# Nanobody substitutions against an acyl carrier protein

An aspartate stood out on the target helix, engaged by both an arginine and a glutamine of the starting nanobody. To one side lay a glycine and a hydrophobic patch, and nearby glutamates added more negative charge. The target was the acyl carrier protein of a Bacillota bacterium. Every structure and binding effect described here was predicted by computation, not measured.

Target sequence: MDDIKQQILEILSEIKPDVDDFESIKELVHGGTLDSLNIVMLIGELSDVFNITIPPQEISYENFDTVDGLVNMVKRLQD

Starting nanobody: QVQLVESGGGLVQAGGSLRLSCAASGSSISNYNMGWYRQAPGKQREVVATSIRQGLTGYADSVKGRFTISRDNDKNTVDLQMNNLKPEDTADYYCRALRVNRDGSRDRYWGQGTQVTVSS

Modelled complex:
């Protein structure tokens, strides 16, 4: 398992402990699994864990609706 | 480590306002993601508002537009302004500080809470 993916899954589990399988969800935001408060919390934890800045234009469904989208965003912002 | 003490709770009529304050000591709040949580009798503790280190704020849908979280780095406090209060807002309110470490571990600190009762 990708170390970045594993860390993202752990962050998501801390924010929403009632979800069993984040990777199976294709619309984390559209589907309501993550609300706007959860997204702010997620931004804070991603920024701290990966030492990145997430500018407003990165806050999008393409990046936030799936675990893979989050992984790809983090990898890109670390560059 | 940080110590947190909440104040400002009490009894208020529906439609009224209260301002909660969380005084931090031992460390600067600028190092933490700060949040206000609440726990109603018989229910699980839920996040109400958050103010992350990076400058964003977030609110639960049930309080959006009525509650405002704010930081004062000079006083080392985090306040929650609560307007247009409803009986459903009745709960114990808790301040929380969170530091997320580079290794993924989390340091969480909680206050002892302050009680808010909203009468109809």

Numbering is sequential along each chain and follows no antibody scheme. At the start, the binder's V47, T50, I52 and L56 covered the target patch of L37, V40, M41, I43 and G44. Binder R53 and Q54 met the aspartate, D48, while R106 and R108 paired with target E45 and E14, respectively. Each design was made from and compared with the reference, the best design so far.

## CDR2 along the target helix

Design 1 substituted L to W at position 56, in CDR2, and scored level with the reference. Leucine had touched only target I43, whereas the broad indole ring also reached V40, P56 and I59. The wider coverage brought no clear predicted gain, and the substitution was not kept.

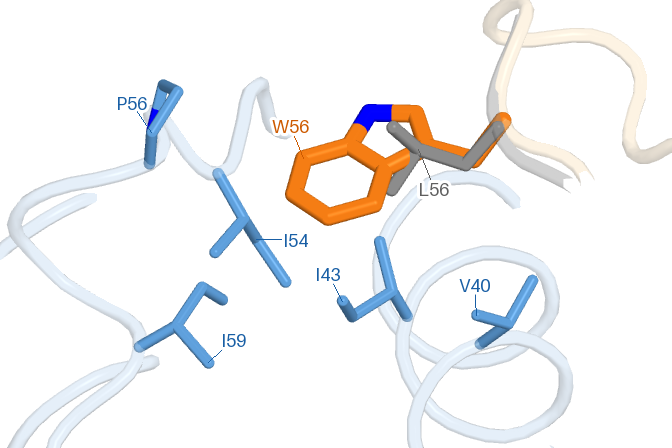
L to W at position 56 beside target V40, I43, P56 and I59, with the old side chain gray, the new one orange and target residues blue. In every panel, a dashed line is a polar contact in that particular model; the discussion ignores those that don't recur across predictions.

Design 2 combined I to V at 52 and R to S at 53 in CDR2 with L to N at 98 and V to P at 100 in CDR3. The set was predicted to be harmless, but was not adopted. Valine lost target I43, and serine replaced the salt bridge to target D48 with a hydrogen bond. Asparagine gained a hydrogen bond to target E45, while proline lay against D48 and V49. Gains and losses may have cancelled.

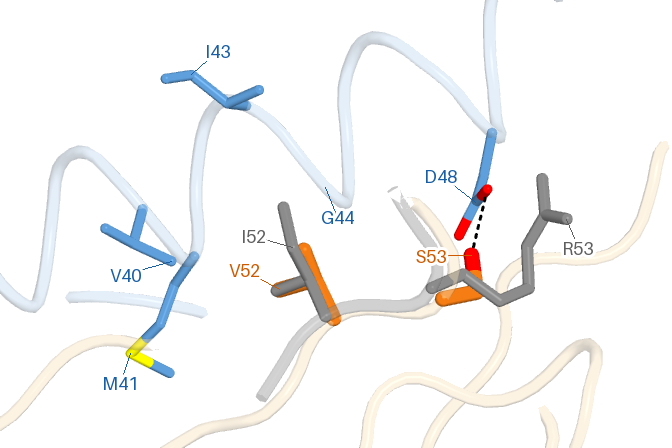
I to V at position 52 and R to S at 53, with target V40, I43, G44 and D48.

Design 3, Q to S at position 54 in CDR2, was about as likely to bind, by the model, and the reference stood. Glutamine had rested on target S47 and hydrogen-bonded to D48, while the shorter serine made no lasting contact. Those glutamine contacts therefore seemed dispensable.

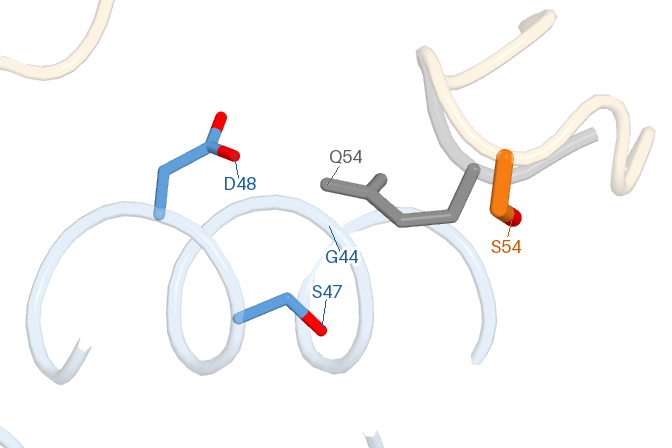
Q to S at position 54, with target G44, S47 and D48.

## CDR2, CDR3 and the glutamate pair

Design 4 carried L to R at 56, G to A at 58, R to S at 102 and R to I at 106. It scored far below the reference, and the model could not place it reliably. A charge had replaced the CDR2 leucine on target I43, and a hydrocarbon had replaced the CDR3 arginine paired with target E45. Either mismatch could have mattered, but neither was isolated.

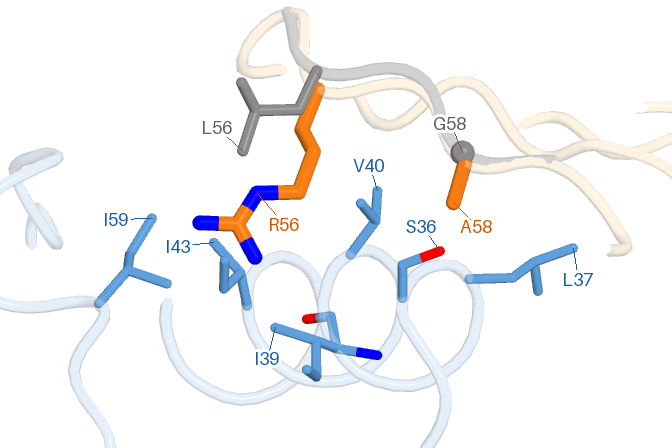
L to R at position 56 and G to A at 58, laid onto the reference pose near target L37, V40 and I43.

Design 5 changed only R to N at position 106 and was a much poorer predicted binder. Arginine had lain against target E14 and formed a salt bridge with E45. The short, neutral asparagine offered just a hydrogen bond to E14, and binder I52 also lost target I43. This acidic surface apparently favored reach and positive charge.

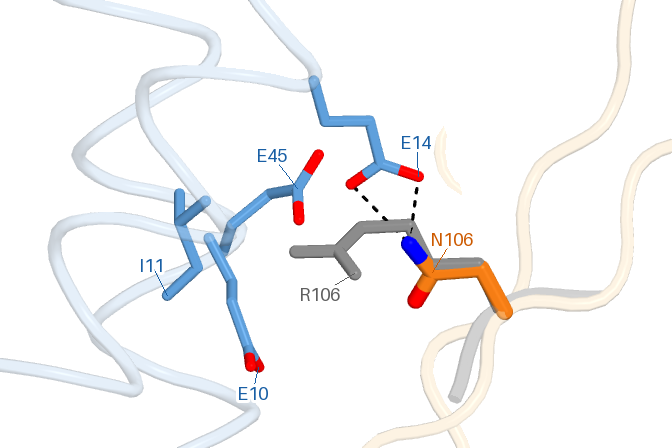
R to N at position 106, with target E10, I11, E14 and E45.

In design 6, R to P at position 106 was predicted to be very harmful. No dependable binding geometry emerged. Proline could not replace the salt bridge to target E45, and its ring may also have constrained CDR3.

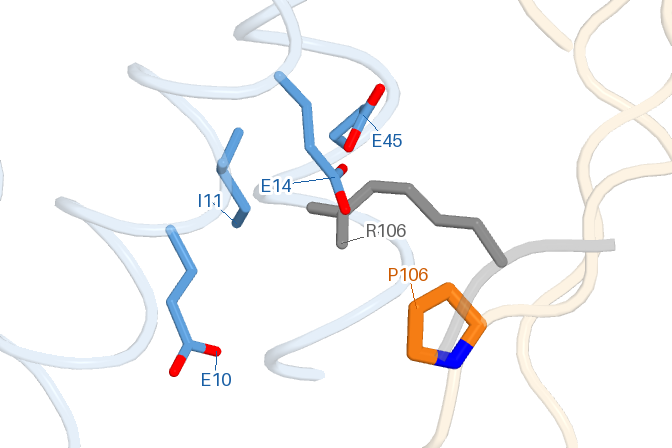
R to P at position 106, near target E14 and E45.

Design 7, R to T at position 106, scored below the reference. Threonine held no stable contact, and binder V100 and R102 came away from target E45 and N51, respectively. Loss of the long cationic side chain again fitted the result, although the contacts did not explain why threonine cost less than asparagine.

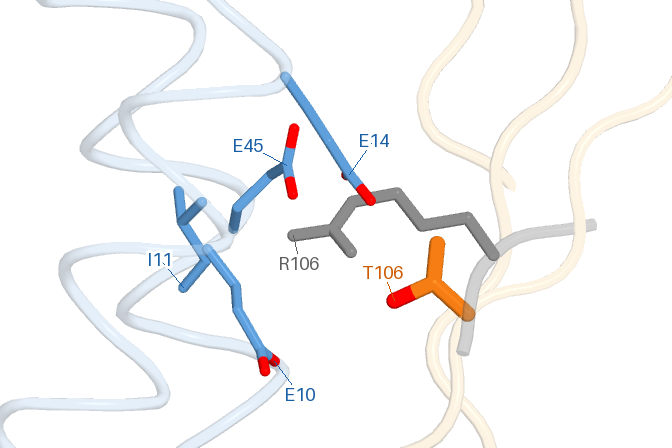
R to T at position 106, near target E14 and E45.

R to S at position 102, also in CDR3, was predicted to be harmless in design 8 and was not carried forward. Arginine had leaned on target N51, while serine only grazed Q7, D48 and V49. In this background, the arginine at 102 seemed far more expendable than the one at 106.

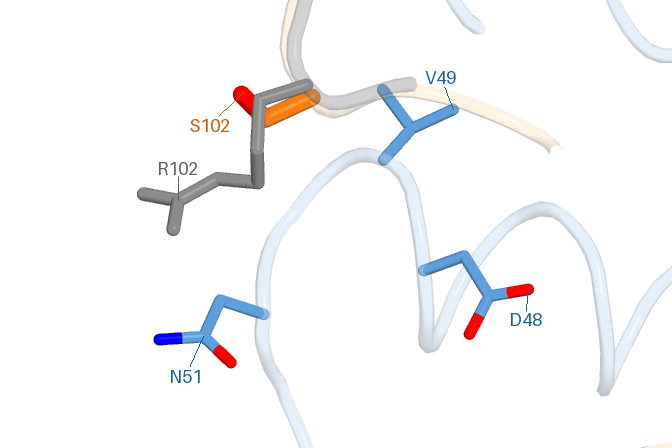
R to S at position 102, with target D48, V49 and N51.

Design 9 joined I to S at 52, Q to Y at 54, R to P at 102 and R to G at 106. It was far less likely to bind, by the model, and its placement was uncertain. Removing binder R106 was a plausible cause, given the single substitutions there. The design had also lost the isoleucine covering target V40, I43 and G44, so the cost could not be apportioned.

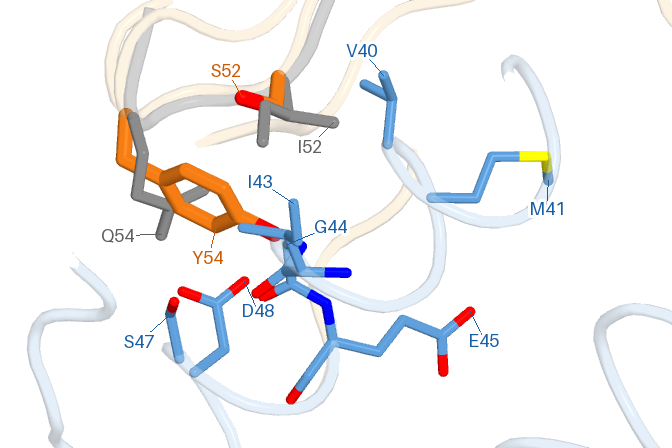
Q to Y at position 54 and I to S at 52, laid onto the reference pose near target V40, G44, S47 and D48.

## The hydrophobic patch and the helix end

Design 10 made four CDR2 substitutions: I to T at 52, Q to D at 54, L to W at 56 and G to A at 58. It was a better predicted binder and became the reference, with all four carried forward.

Tryptophan again spread over target V40, I43, P56 and I59, and alanine set a methyl group against L37 and V40, which glycine had scarcely reached. Threonine kept target V40 and G44 but lost I43, while aspartate gave up the hydrogen bond to target D48. Binder N33, in CDR1, now hydrogen-bonded to D48 and the G44 backbone. Fuller coverage of the patch may have helped, but tryptophan alone had been neutral, so the credit belonged to the set.

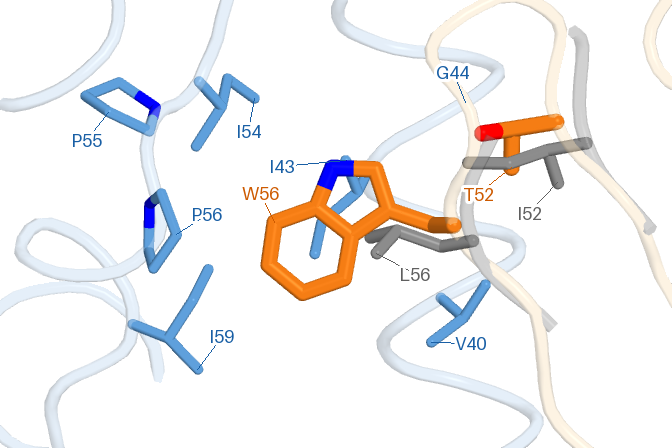
L to W at position 56 and I to T at 52, with target V40, I43, G44, P56 and I59.

Design 11, R to F at position 102, scored below the new reference. In that reference, the arginine made hydrogen bonds through its backbone to target Q7 and to the backbone of target V49. Phenylalanine merely brushed both. Since serine had been tolerated earlier, the penalty may have reflected either the bulky ring or the changed background.

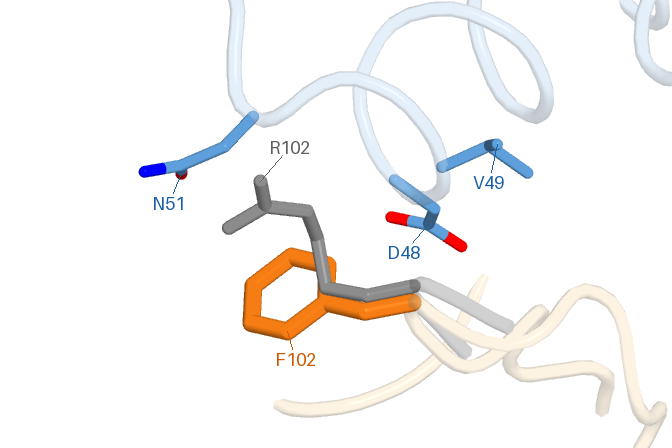
R to F at position 102, with target D48, V49 and N51.

## CDR1 and its neighboring loops on the helix face

Design 12 brought together N to T at 33, T to L at 50, W to V at 56 and T to F at 57, and was a poorer predicted binder. Binder T33 lacked the hydrogen bonds to target G44 and D48, and the smaller V56 no longer reached target V40. Leucine kept the threonine's contacts with target L37, V40 and M41, while phenylalanine stayed peripheral. Binder K64 also lost its hydrogen bond to target S36, leaving several possible causes.

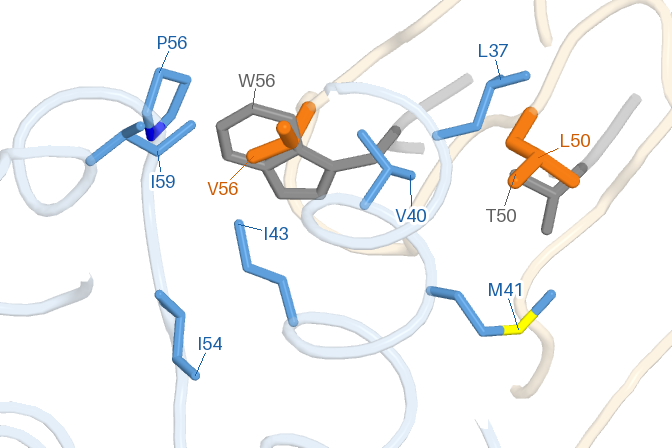
W to V at position 56 and T to L at 50, with target L37, V40, M41, I43, P56 and I59.

With T to S at 52, T to I at 57, R to M at 96 and V to I at 100, design 13 scored far below the reference. It had no trustworthy pose to interpret. Binder T52 had sat on target V40 and G44, and binder V100 against E45 and V49 with a backbone hydrogen bond to D48. Resizing these residues may have spoiled a close fit, whereas positions 57 and 96 had hardly met the target.

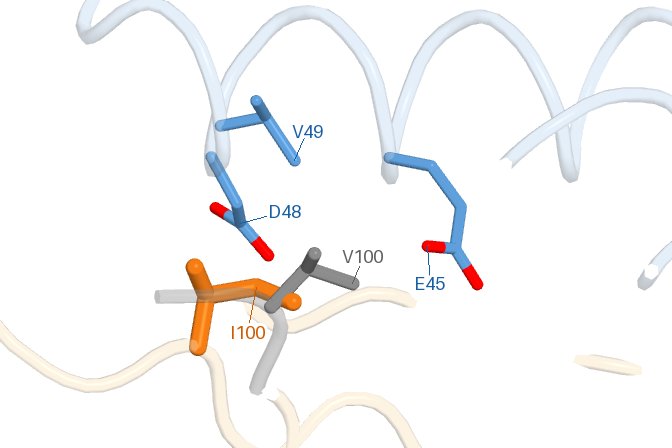
V to I at position 100, with target E45, D48 and V49.

Design 14 substituted N to R at 33, T to V at 57, R to K at 96 and G to N at 104. By the model, it was less likely to bind. The new arginine formed salt bridges with target E45 and D48, and binder N104 hydrogen-bonded to target Q7; the valine and lysine made little or no contact. However, the bond to the target G44 backbone disappeared, binder V47 and T50 lost hydrophobic contacts, and binder D61 approached the like-charged target D35. The longer residue at 33 may have gained its salt bridges at the expense of packing.

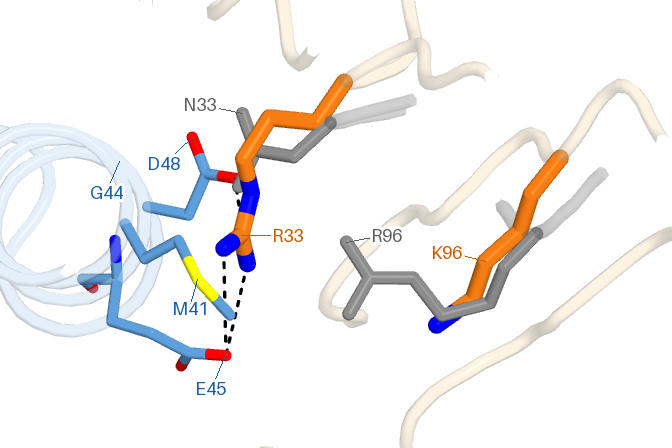
N to R at position 33 and R to K at 96, with target M41, G44, E45 and D48.

In design 15, N to Q at 33, Y to W at 59, and R to K at both 102 and 106 were together predicted to be very harmful. Glutamine preserved the bonds to target G44 and D48, binder K106 kept salt bridges to target E14 and E45, and the new CDR2 tryptophan only skimmed target S36 and L37. Binder K102 lost the arginine's hydrogen bonds, and contacts elsewhere with target S36, V40 and E45 lapsed. These changes did not readily explain so large a drop, but conserving charge was evidently insufficient.

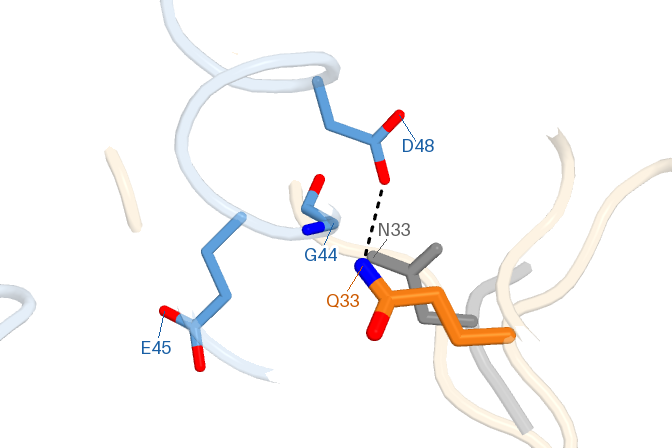
N to Q at position 33, with target G44, E45 and D48.

## The hydrophobic patch and its rim

Design 16, T to S at position 57 in CDR2, scored below the reference. Both residues made only glancing contact with target V40, so the contacts offered no explanation. Threonine's branched side chain might have steadied the backbone between binder W56 and A58.

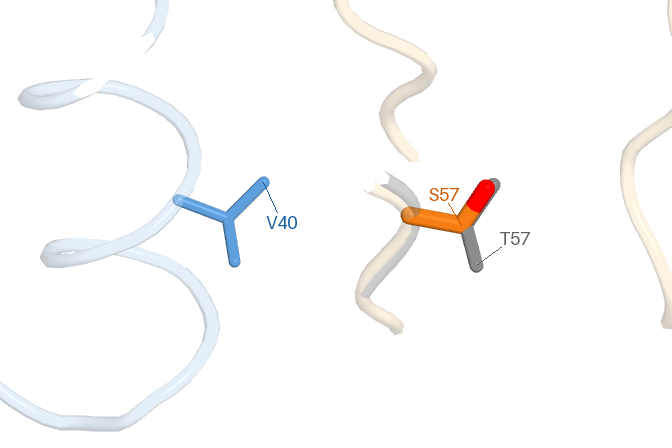
T to S at position 57, with target V40.

Design 17 combined D to A at 54, W to A at 56, R to K at 102 and D to G at 103, and was a much poorer predicted binder. The model settled on no clear arrangement. Both aspartates had been marginal contacts, so suspicion fell on losing the indole over the hydrophobic patch, though the CDR3 substitutions could have contributed.

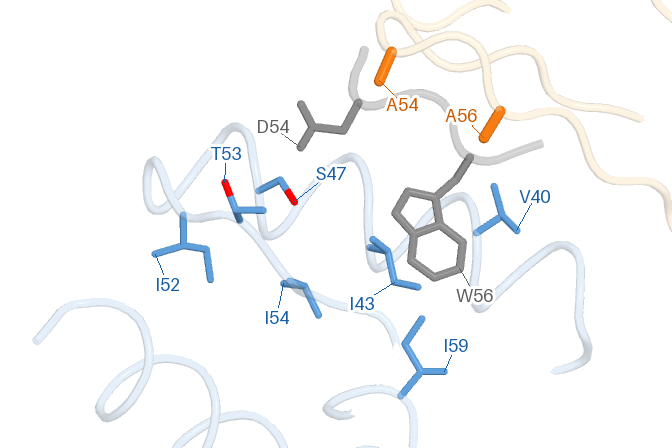
W to A at position 56 and D to A at 54, with target V40, I43, S47, T53 and I59.

Design 18 carried N to F at 33, W to L at 56, A to G at 58 and R to N at 106. It scored far below the reference and could not be positioned with confidence. Phenylalanine lacked the amide that had bonded to target G44 and D48, and the two reversions reduced the side chains available to the patch. Asparagine at 106 had already been very costly alone.

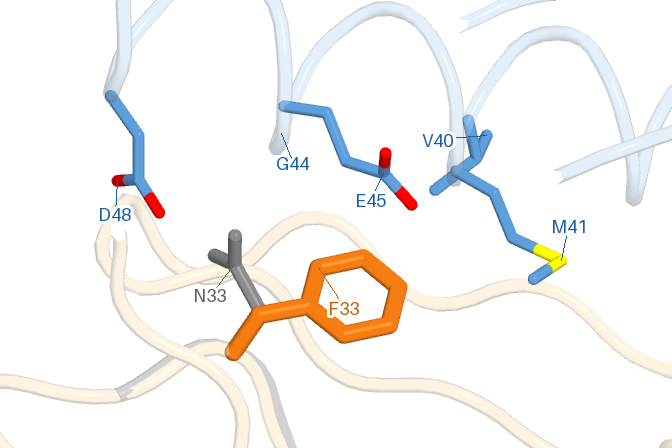
N to F at position 33, laid onto the reference pose near target G44, E45 and D48.

In design 19, T to I at position 57 was predicted to be helpful, and this design became the reference. Like threonine, isoleucine only grazed target V40, so direct contact did not account for the gain. Isoleucine above threonine above serine suggested that a branched, more hydrophobic residue supported the CDR2 conformation. The same substitution had been present in design 13, where its companions probably masked any benefit.

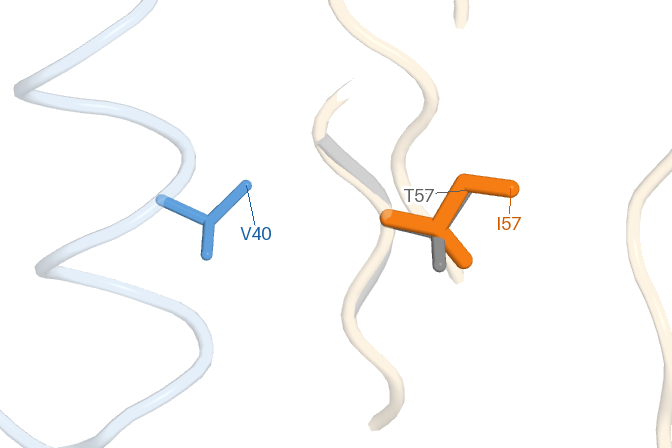
T to I at position 57, with target V40.

## The whole interface

Design 19 was the best overall and a far better predicted binder than the start. Its substitutions all lay in CDR2: I to T at 52, Q to D at 54, L to W at 56, T to I at 57 and G to A at 58.

Final nanobody: QVQLVESGGGLVQAGGSLRLSCAASGSSISNYNMGWYRQAPGKQREVVATSTRDGWIAYADSVKGRFTISRDNDKNTVDLQMNNLKPEDTADYYCRALRVNRDGSRDRYWGQGTQVTVSS

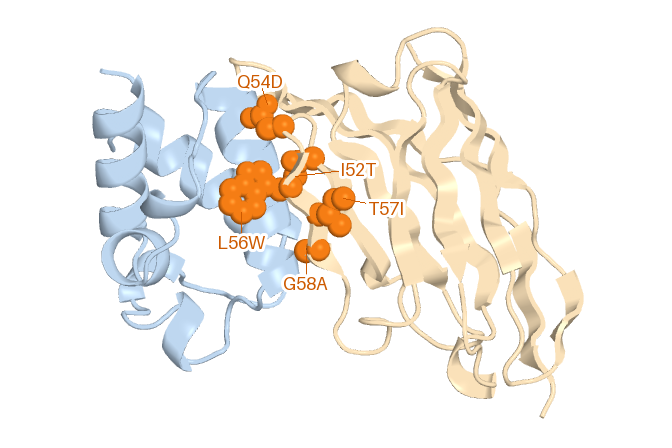
The final complex, with the target pale blue, the binder pale orange and side chains that differ from the start as orange spheres.

On the target's hydrophobic patch, the predictions favored broad coverage by fitted side chains. Binder W56 spanned target V40, I43, P56 and I59, while the compact V47, T50, T52 and A58 covered the helix face from target L37 to G44. The CDR2 residues T52, D54, W56 and A58 were supported only as a group, whereas isoleucine at 57 helped as a single substitution.

On the acidic side, the predictions favored hydrogen-bond donors and long cationic residues. Binder N33 bridged target G44 and D48, binder R53 and R99 paired with D48, and binder L98 and V100 lay against E45. Arginine at 106, on target E14 and E45, had the clearest individual support, with binder R108 also pairing with E14.

The predictions argued against replacing binder R106, placing phenylalanine at 102 or shrinking position 57 to serine. More tentatively, because the evidence came from combinations, they disfavored replacing binder N33, trimming W56, or adding salt bridges at the cost of hydrophobic packing.